# A nanobody against a Woesearchaeota DUF4258 protein

The target is a DUF4258 domain-containing protein from Candidatus Woesearchaeota, possibly a single domain of it.

Target sequence: MMNIRIIKITPATVLKVFDKHNVLQEEIEQALRNGRPRIRTAGAEQYVAIGKAKDRHLTIFFRYDASTKEAEITTAYPSSEKQIKAYKKR

Starting nanobody (VHH): EVQLQASGGGLVQAGGSLRLSCAASGRISSDDFMAWFRQAPGKEREFVTAILLSSGRASYTDSVKGRFTISRDNAKNTVYLEMNSLKPEDTAVYYCATLPVGSSSSLTNAADYFYWGQGTQVTVSS

Modelled complex:
């Protein structure tokens, strides 16, 4: 299981995920900290998580630095029904 | 330096409507959020809704979804809260506030908001 010490999100990403996807920064943090996230690789140092925030599941893309245990959020959006089904089959 | 003036509160019967206004003076960035919070007697100030000024996209707390609508008029530096189907539970002092986007900002956390208006009282009688 990945150990995430710090979650980083830039102001540009905060605006993007809110404006384009109606996702709040605190939902991203909840999904990763307390949302029982399923995490898999999506490329070099790129990861995707599906985790539950208060009212819904989020699909969250981030870069992870294993030496500092920092996750930098690149985007997030509400999970599709197909993604939630895949998450629940685990 | 931003000054916010909230207005439009009043007494209304359950099921009624009110429209609140929050006029801003001073520097407002299109990358700012403007929000409404409310505080009932003996309770903590709670998030109601916020709008991103550049796009007009809004977020609402669950208890007001479908009943309240936030909007903005950037030419007037004003946001509005149209409150419909009002319930006694909506009785509170309503505050508007601004949040510049930055690292670690939380849209729903009152402590992260920089500028606050004076409150306007909304009272919903049963």
């Amino acid at each position: 299981m990945m150990n995430i010490r710090i979650i980083k999100i830039t102001p540009a990403t905060v605006l993007k995920v809110f404006d384009k996807h109606n996702v709040l920064q605190e939902e991203i943090e909840q999904a990763l900290r307390n949302g029982r996230p399923r995490i898999r690789t999506a490329g070099a140092e790129q990861y995707v998580a599906i985790g539950k925030a208060k009212d819904r599941h989020l699909t969250i893309f981030f870069r992870y630095d294993a030496s500092t245990k920092e996750a930098e959020i690149t985007t997030a959006y509400p999970s599709s029904e197909k993604q939630i089904k895949a998450y629940k089959k685990r | 330096e931003v000054q916010l003036q909230a207005s439009g509160g009043g007494l209304v019967q359950a099921g009624g409507s009110l429209r609140l206004s929050c006029a801003a003076s001073g520097r407002i960035s299109s990358d700012d959020f403007m929000a409404w919070f409310r505080q009932a007697p003996g309770k903590e100030r709670e998030f109601v809704t916020a709008i991103l000024l550049s796009s007009g996209r809004a977020s609402y707390t669950d208890s007001v979804k479908g009943r309240f609508t936030i909007s903005r008029d950037n030419a007037k530096n004003t946001v509005y809260l149209e409150m419909n189907s009002l319930k006694p539970e909506d009785t509170a002092v309503y505050y508007c506030a601004t949040l510049p986007v930055g690292s670690s900002s939380s849209l729903t956390n009152a402590a992260d908001y920089f500028y606050w208006g004076q409150g306007t009282q909304v009272t919903v009688s049963s």

The starting design has no well-defined placement on the target. All structures and outcomes here come from computation, and none is measured. Each variant is built on and compared with the incumbent, the best design up to that point. Numbering runs sequentially along each chain and follows no antibody scheme. Swaps are always in the binder.

## The CDR3 loop

V101G removes a branched hydrophobic side chain from CDR3, where no contacts can yet be assigned. The calculation disfavors it. The binder still lacks a reliable pose, so contacts offer no explanation.

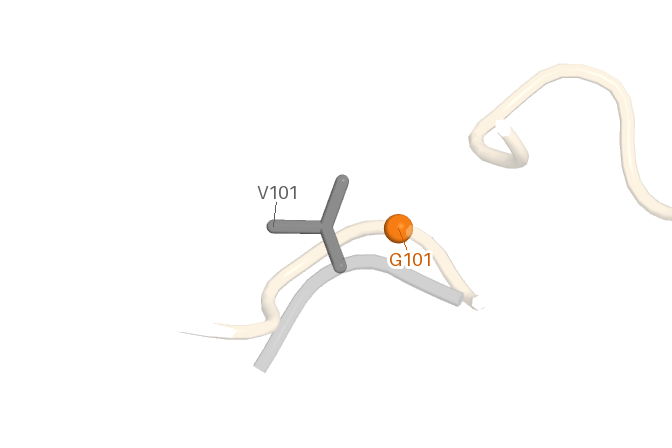
V101G, with the old binder overlaid on the new pose and no target residue near enough to draw; close-ups show old side chains in gray, new ones in orange and target residues in blue. Each close-up shows one of several predicted models, with close polar atoms joined by dashes; some don't hold up in repeat predictions, and the text doesn't count them.

S104N replaces a serine, also without assignable contacts, with a larger amide. The result is a predicted loss. The placement remains uncertain and the cause unclear.

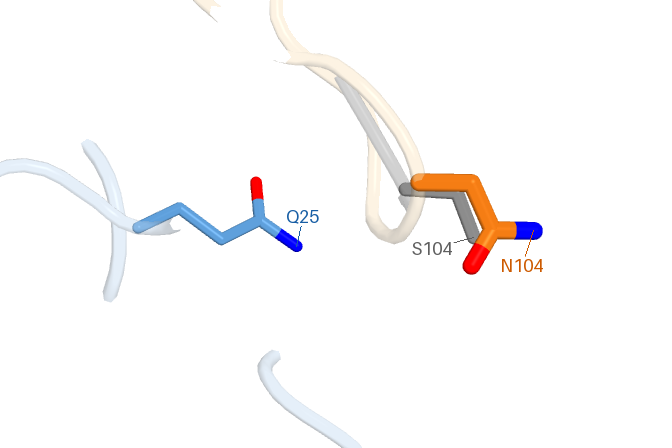
S104N with target Q25.

G102S adds a small polar side chain to the same unplaced loop. The calculation favors this variant, and it becomes the incumbent. The binder now has a pose, with S102 grazing target P11, V14 and Q25. Such light contact hardly explains the gain; serine may instead restrain the loop, since it allows fewer backbone conformations than glycine.

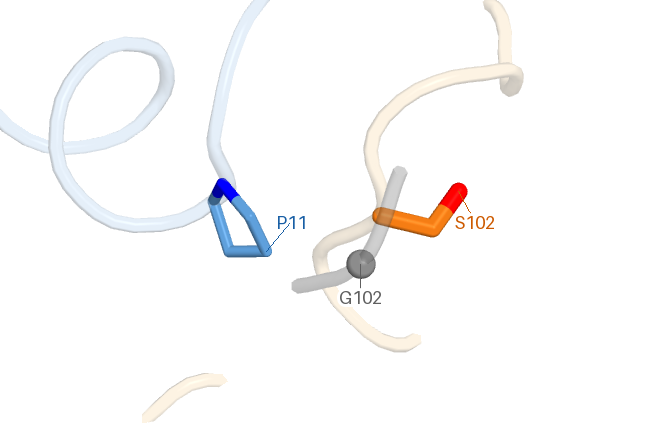
G102S with target P11.

S104E+T108V changes a serine that brushes target Q25 and a threonine that hydrogen-bonds to target E26 through both backbone and side chain. The modelled interaction gets much weaker. The pose is no longer reliable. Valine has threonine's shape without its hydroxyl, and glutamate brings negative charge toward an acidic helix, so either could be responsible.

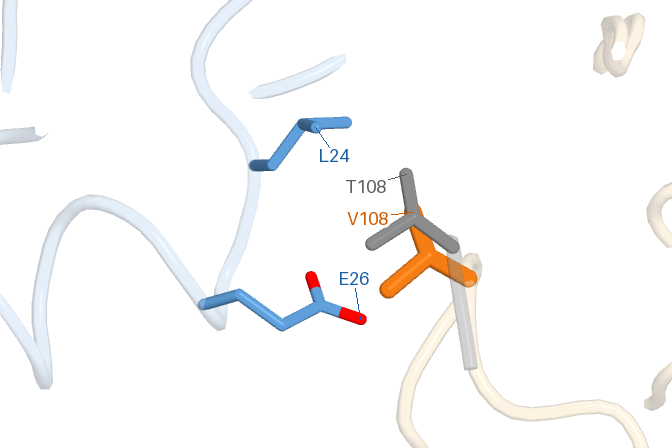
T108V with target L24 and E26.

S103L+T108H alters the same partner of target E26, along with a serine whose backbone hydrogen-bonds to target Q25. This variant is expected to be a far weaker binder. It has no settled placement. Both new residues are bulkier and may crowd a loop that lies close against the target, though their effects cannot be separated.

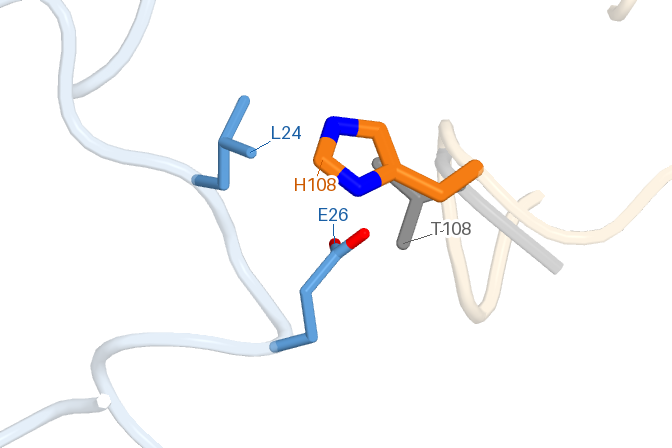
T108H with target L24 and E26.

## CDR2 at target F18 and D19, and the CDR3 positions around it

R57Y+S59M changes CDR2 residues that both rest against target F18, a helix residue; R57 also hydrogen-bonds to the backbone of target D19. A large predicted loss follows. The binder's position becomes uncertain. Tyrosine and methionine might seem good company for a phenylalanine, but losing arginine's hydrogen bond could outweigh any packing they offer.

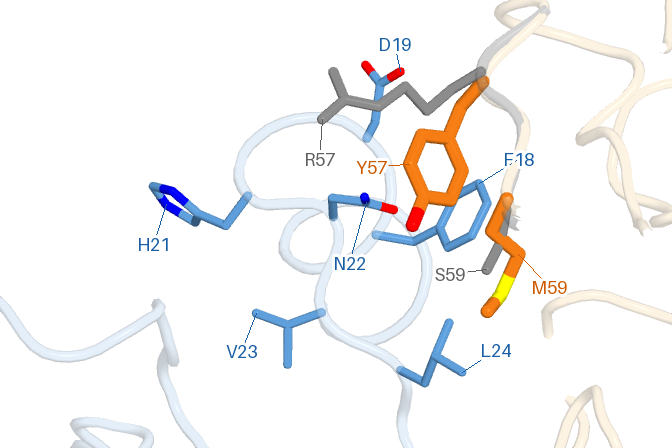
R57Y+S59M overlaid on the earlier pose, with target F18, D19, N22 and L24.

F114R puts a charge late in CDR3, where the phenylalanine has no consistent contact with the target. The prediction is essentially unchanged, and the swap is not kept. Arginine finds no steady partner either, which suggests that this position lies outside the interface.

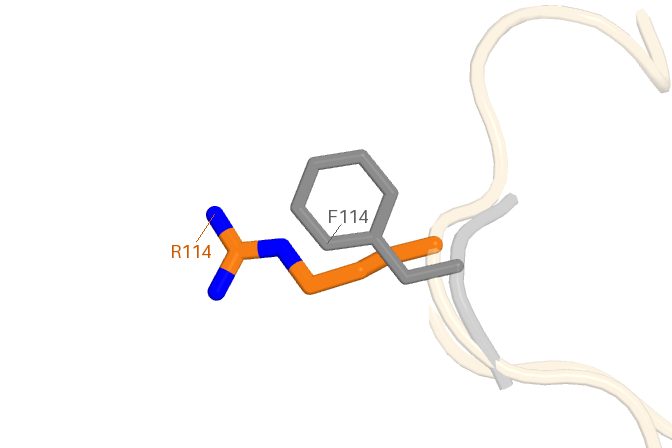
F114R, with no target residue near enough to draw.

R57F+S104P replaces the arginine at target F18 and D19 and the serine that skims target Q25. The calculation strongly disfavors the pair. No dependable pose remains. Phenylalanine's side chain cannot donate a hydrogen bond, and proline may distort the CDR3 backbone, so both swaps are suspect.

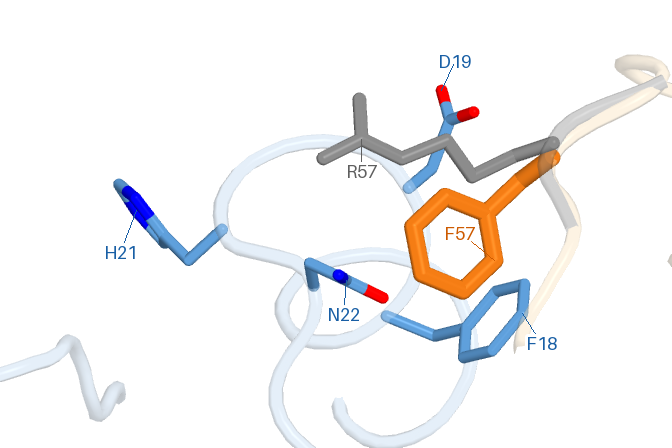
R57F overlaid on the earlier pose, with target F18, D19, H21 and N22.

S55K lengthens a CDR2 residue that hydrogen-bonds to target D19. The modelled interaction stays about level, and the incumbent stands. Lysine lies against D19 without forming a salt bridge, apparently trading the hydrogen bond for packing of similar value.

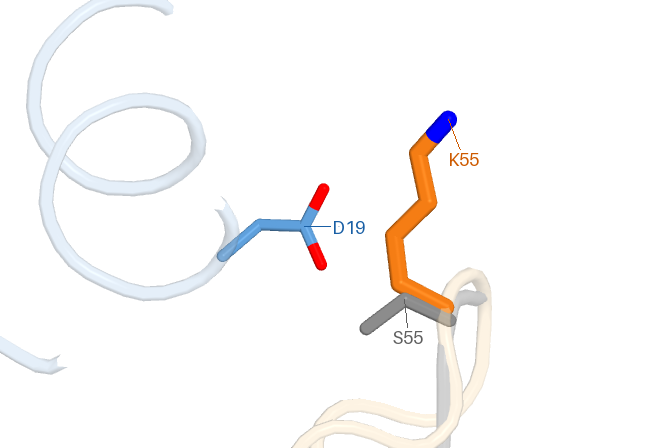
S55K with target D19.

R57I+S103V puts branched hydrophobic residues in place of the arginine at target F18 and D19 and the serine whose backbone binds target Q25. The modelled interaction weakens sharply. The binder loses its defined placement. Isoleucine cannot replace the arginine's hydrogen bond, and valine may fit the loop poorly, but neither is tested alone.

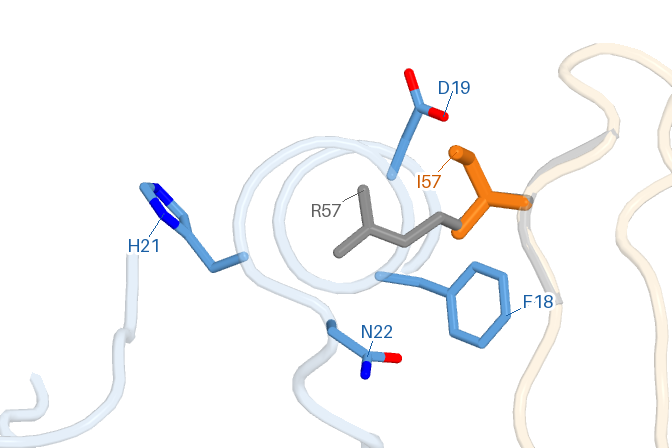
R57I overlaid on the earlier pose, with target F18, D19, H21 and N22.

R57H changes only the arginine that touches target F18 and bonds to the D19 backbone. It brings a large predicted loss. The pose becomes unreliable, and this time position 57 alone accounts for it. Histidine can hydrogen-bond, but its rigid ring may be unable to do so while also fitting against F18.

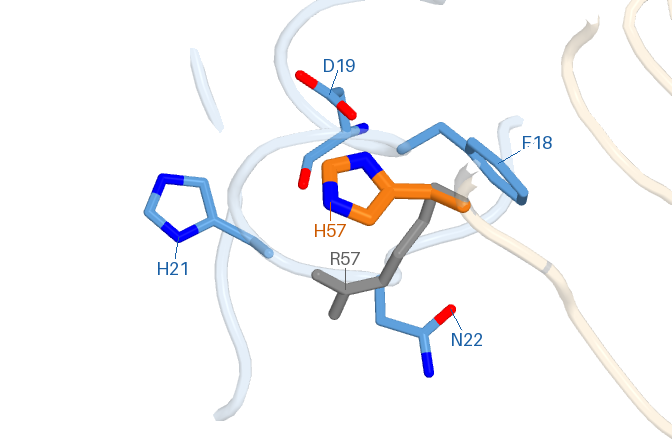
R57H overlaid on the earlier pose, with target F18, D19, H21 and N22.

R57N+S102G gives that arginine's place to an amide and reverts the serine that grazes target P11, V14 and Q25. The calculation finds little difference, so the incumbent keeps R57 and S102. N57 touches F18 and hydrogen-bonds to D19, G102 retains the light contacts, and binder L107 gains contact with target L24. Position 57 therefore seems to need a well-placed hydrogen-bond donor more than a positive charge. Serine at 102 is also dispensable for a pose, at least alongside N57.

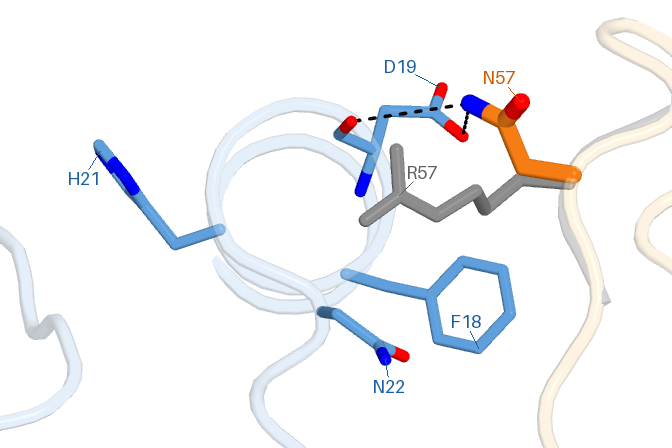
R57N with target F18, D19, H21 and N22.

S55Y+S59K enlarges the serine that bonds to target D19 and the one that meets target F18. The variant is expected to bind much more weakly. Its placement is unresolved. Position 55 accepts a flexible lysine, so a stiff ring may be the problem there, but K59 could equally be at fault.

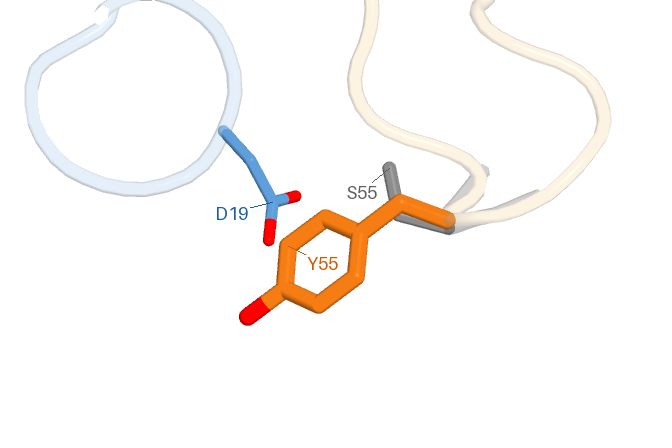
S55Y overlaid on the earlier pose, with target D19.

S103D adds a carboxylate where the binder's backbone hydrogen-bonds to target Q25. The calculation disfavors it by a wide margin. This swap alone is enough to unsettle the pose. A backbone bond can evidently still depend on the side chain: together with the leucine and valine variants, the result suggests little room for anything larger than serine, and the charge may add to the cost.

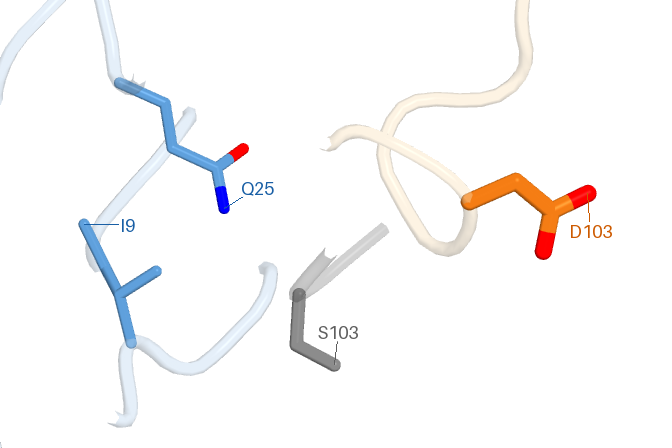
S103D overlaid on the earlier pose, with target I9 and Q25.

S59T adds a methyl group to the serine beside target F18. The predicted effect is negligible, and serine stays. Threonine touches the same ring and reaches nothing new.

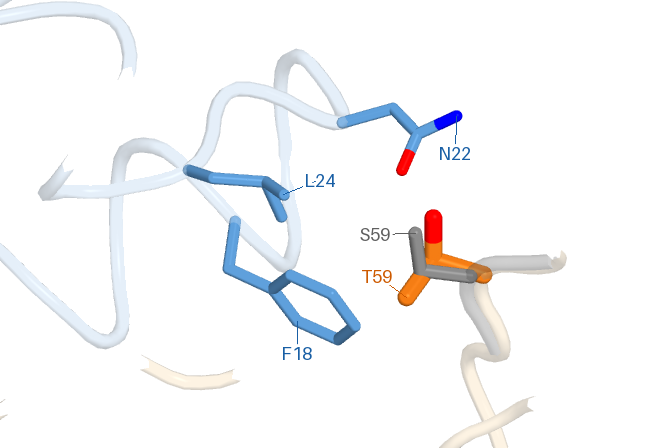
S59T with target F18, N22 and L24.

## The target surface from L15 to E29

L52Q+S106R changes a CDR2 leucine lying against target L15 and F18, and a CDR3 serine that touches and hydrogen-bonds to target E26. The modelled interaction gets much stronger, and both swaps enter the incumbent. Q52 keeps the leucine's contacts. R106 gives up the hydrogen bond, lies along Q25 and E26, and forms a salt bridge with target E29. Elsewhere, binder F33 gains contact with L15, and the backbone of binder S105 bonds to Q25. An arginine on an acidic helix is an attractive explanation, but Q52 may also help the loops settle, and neither swap is isolated.

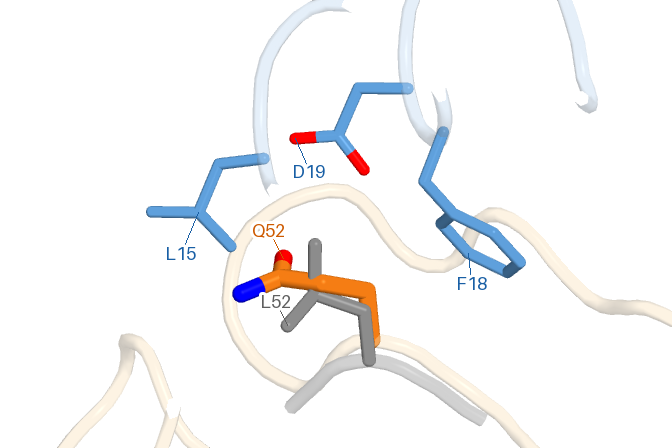
L52Q with target L15, F18 and D19.

S59R+S105T alters the serine beside target F18 and the serine whose backbone now bonds to target Q25. The outcome is a predicted gain, and the pair is carried forward. R59 rests against target F18 and L24, hydrogen-bonds to the N22 backbone and forms a salt bridge with E27, although it also comes near the like charge of target R56. T105 keeps its backbone bond and adds contact with target V14. Either swap could contribute. Arginine's reach and branched donor group may provide what threonine, methionine and lysine do not, though the last two appear only with other swaps.

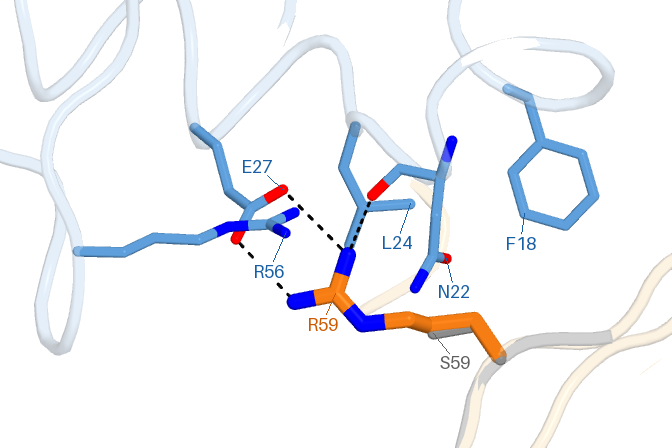
S59R with target F18, N22, L24, E27 and R56.

R57D reverses the charge of the residue that now leans on target F18 and D19 while bonding to the D19 backbone. The variant is expected to be a far weaker binder. It has no convincing pose. Aspartate is close in size to the asparagine tolerated earlier, but it lacks a side-chain donor and probably repels D19.

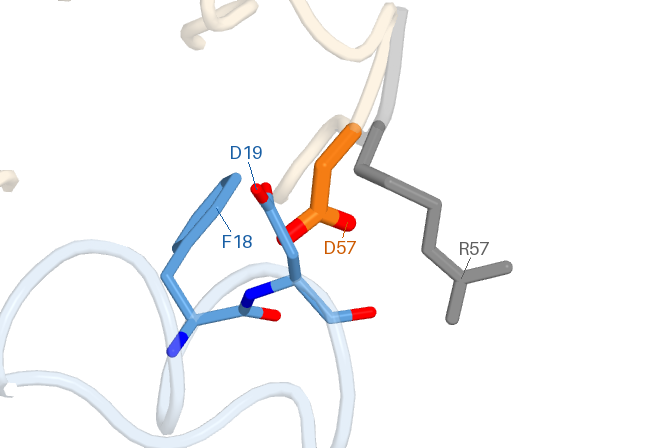
R57D overlaid on the earlier pose, with target F18 and D19.

F33Y+S103L adds a hydroxyl to the CDR1 ring that meets target L15 and F18, and enlarges the serine whose backbone bonds to target Q25. The calculation strongly disfavors the combination. The placement is again uncertain. Every replacement at 103 comes with a large predicted loss, so leucine may be sufficient cause, and the effect of Y33 remains unknown.

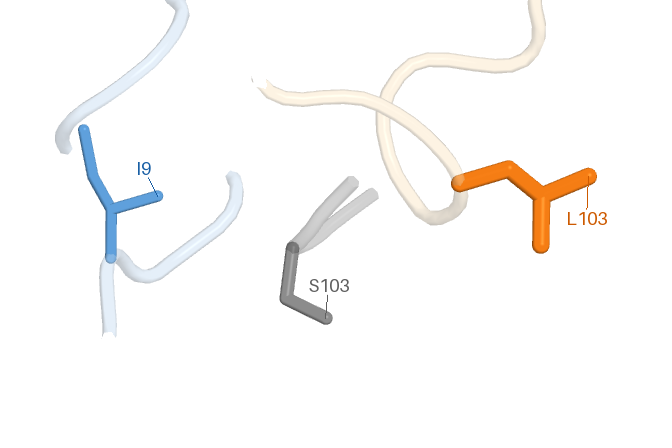
S103L overlaid on the earlier pose, with target I9.

## The complete interface

The best design overall carries L52Q+S59R+G102S+S105T+S106R. It has a confidently modelled interface and is expected to be a much stronger binder than the starting nanobody.

Final sequence: EVQLQASGGGLVQAGGSLRLSCAASGRISSDDFMAWFRQAPGKEREFVTAIQLSSGRARYTDSVKGRFTISRDNAKNTVYLEMNSLKPEDTAVYYCATLPVSSSTRLTNAADYFYWGQGTQVTVSS

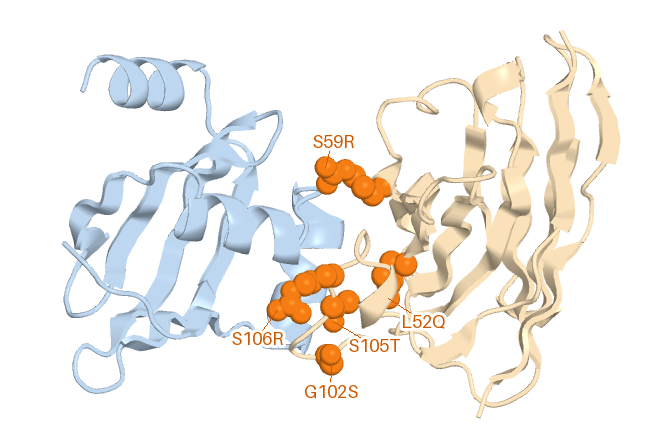
The final complex, with the target in pale blue, the binder in pale orange and the side chains that differ from the start as orange spheres.

The predictions favor a binder that covers the hydrophobic patch formed by target P11, V14, L15, F18 and L24. Binder F33, V101 and L107 supply nonpolar side chains, with further packing from D31, Q52, R57, R59 and T105. Target F18 is central, meeting residues from all three CDRs. As Q52 and the arginines show, a polar residue can serve here if it has enough carbon chain to lay against the surface.

Around that patch, the calculation favors hydrogen-bond donors and positive charges that reach the target's acidic residues. Binder R59 pairs with target E27 and R106 with E29, although each arrives with a second swap. Position 57 appears to need a side chain that both touches F18 and donates a hydrogen bond to D19: arginine does so, as does asparagine in the one background tried. Position 55, also facing D19, accepts serine or lysine.

In CDR3, the favored design holds target Q25 through the backbones of S103 and T105, and target E26 through the backbone of L107 and both the backbone and hydroxyl of T108. The predictions support keeping serine at 103 and, less directly, the small hydroxyl-bearing side chain at 108.

The clearest swaps to avoid are histidine or aspartate at 57 and aspartate at 103, each strongly disfavored alone. Aromatic or aliphatic residues at 57, bulkier ones at 103, and replacements at 104 or 108 also accompany predicted losses, mostly in pairs. Binder R59 near target R56 and binder framework D62 near target D55 remain like-charge neighbors, and their individual costs are unknown.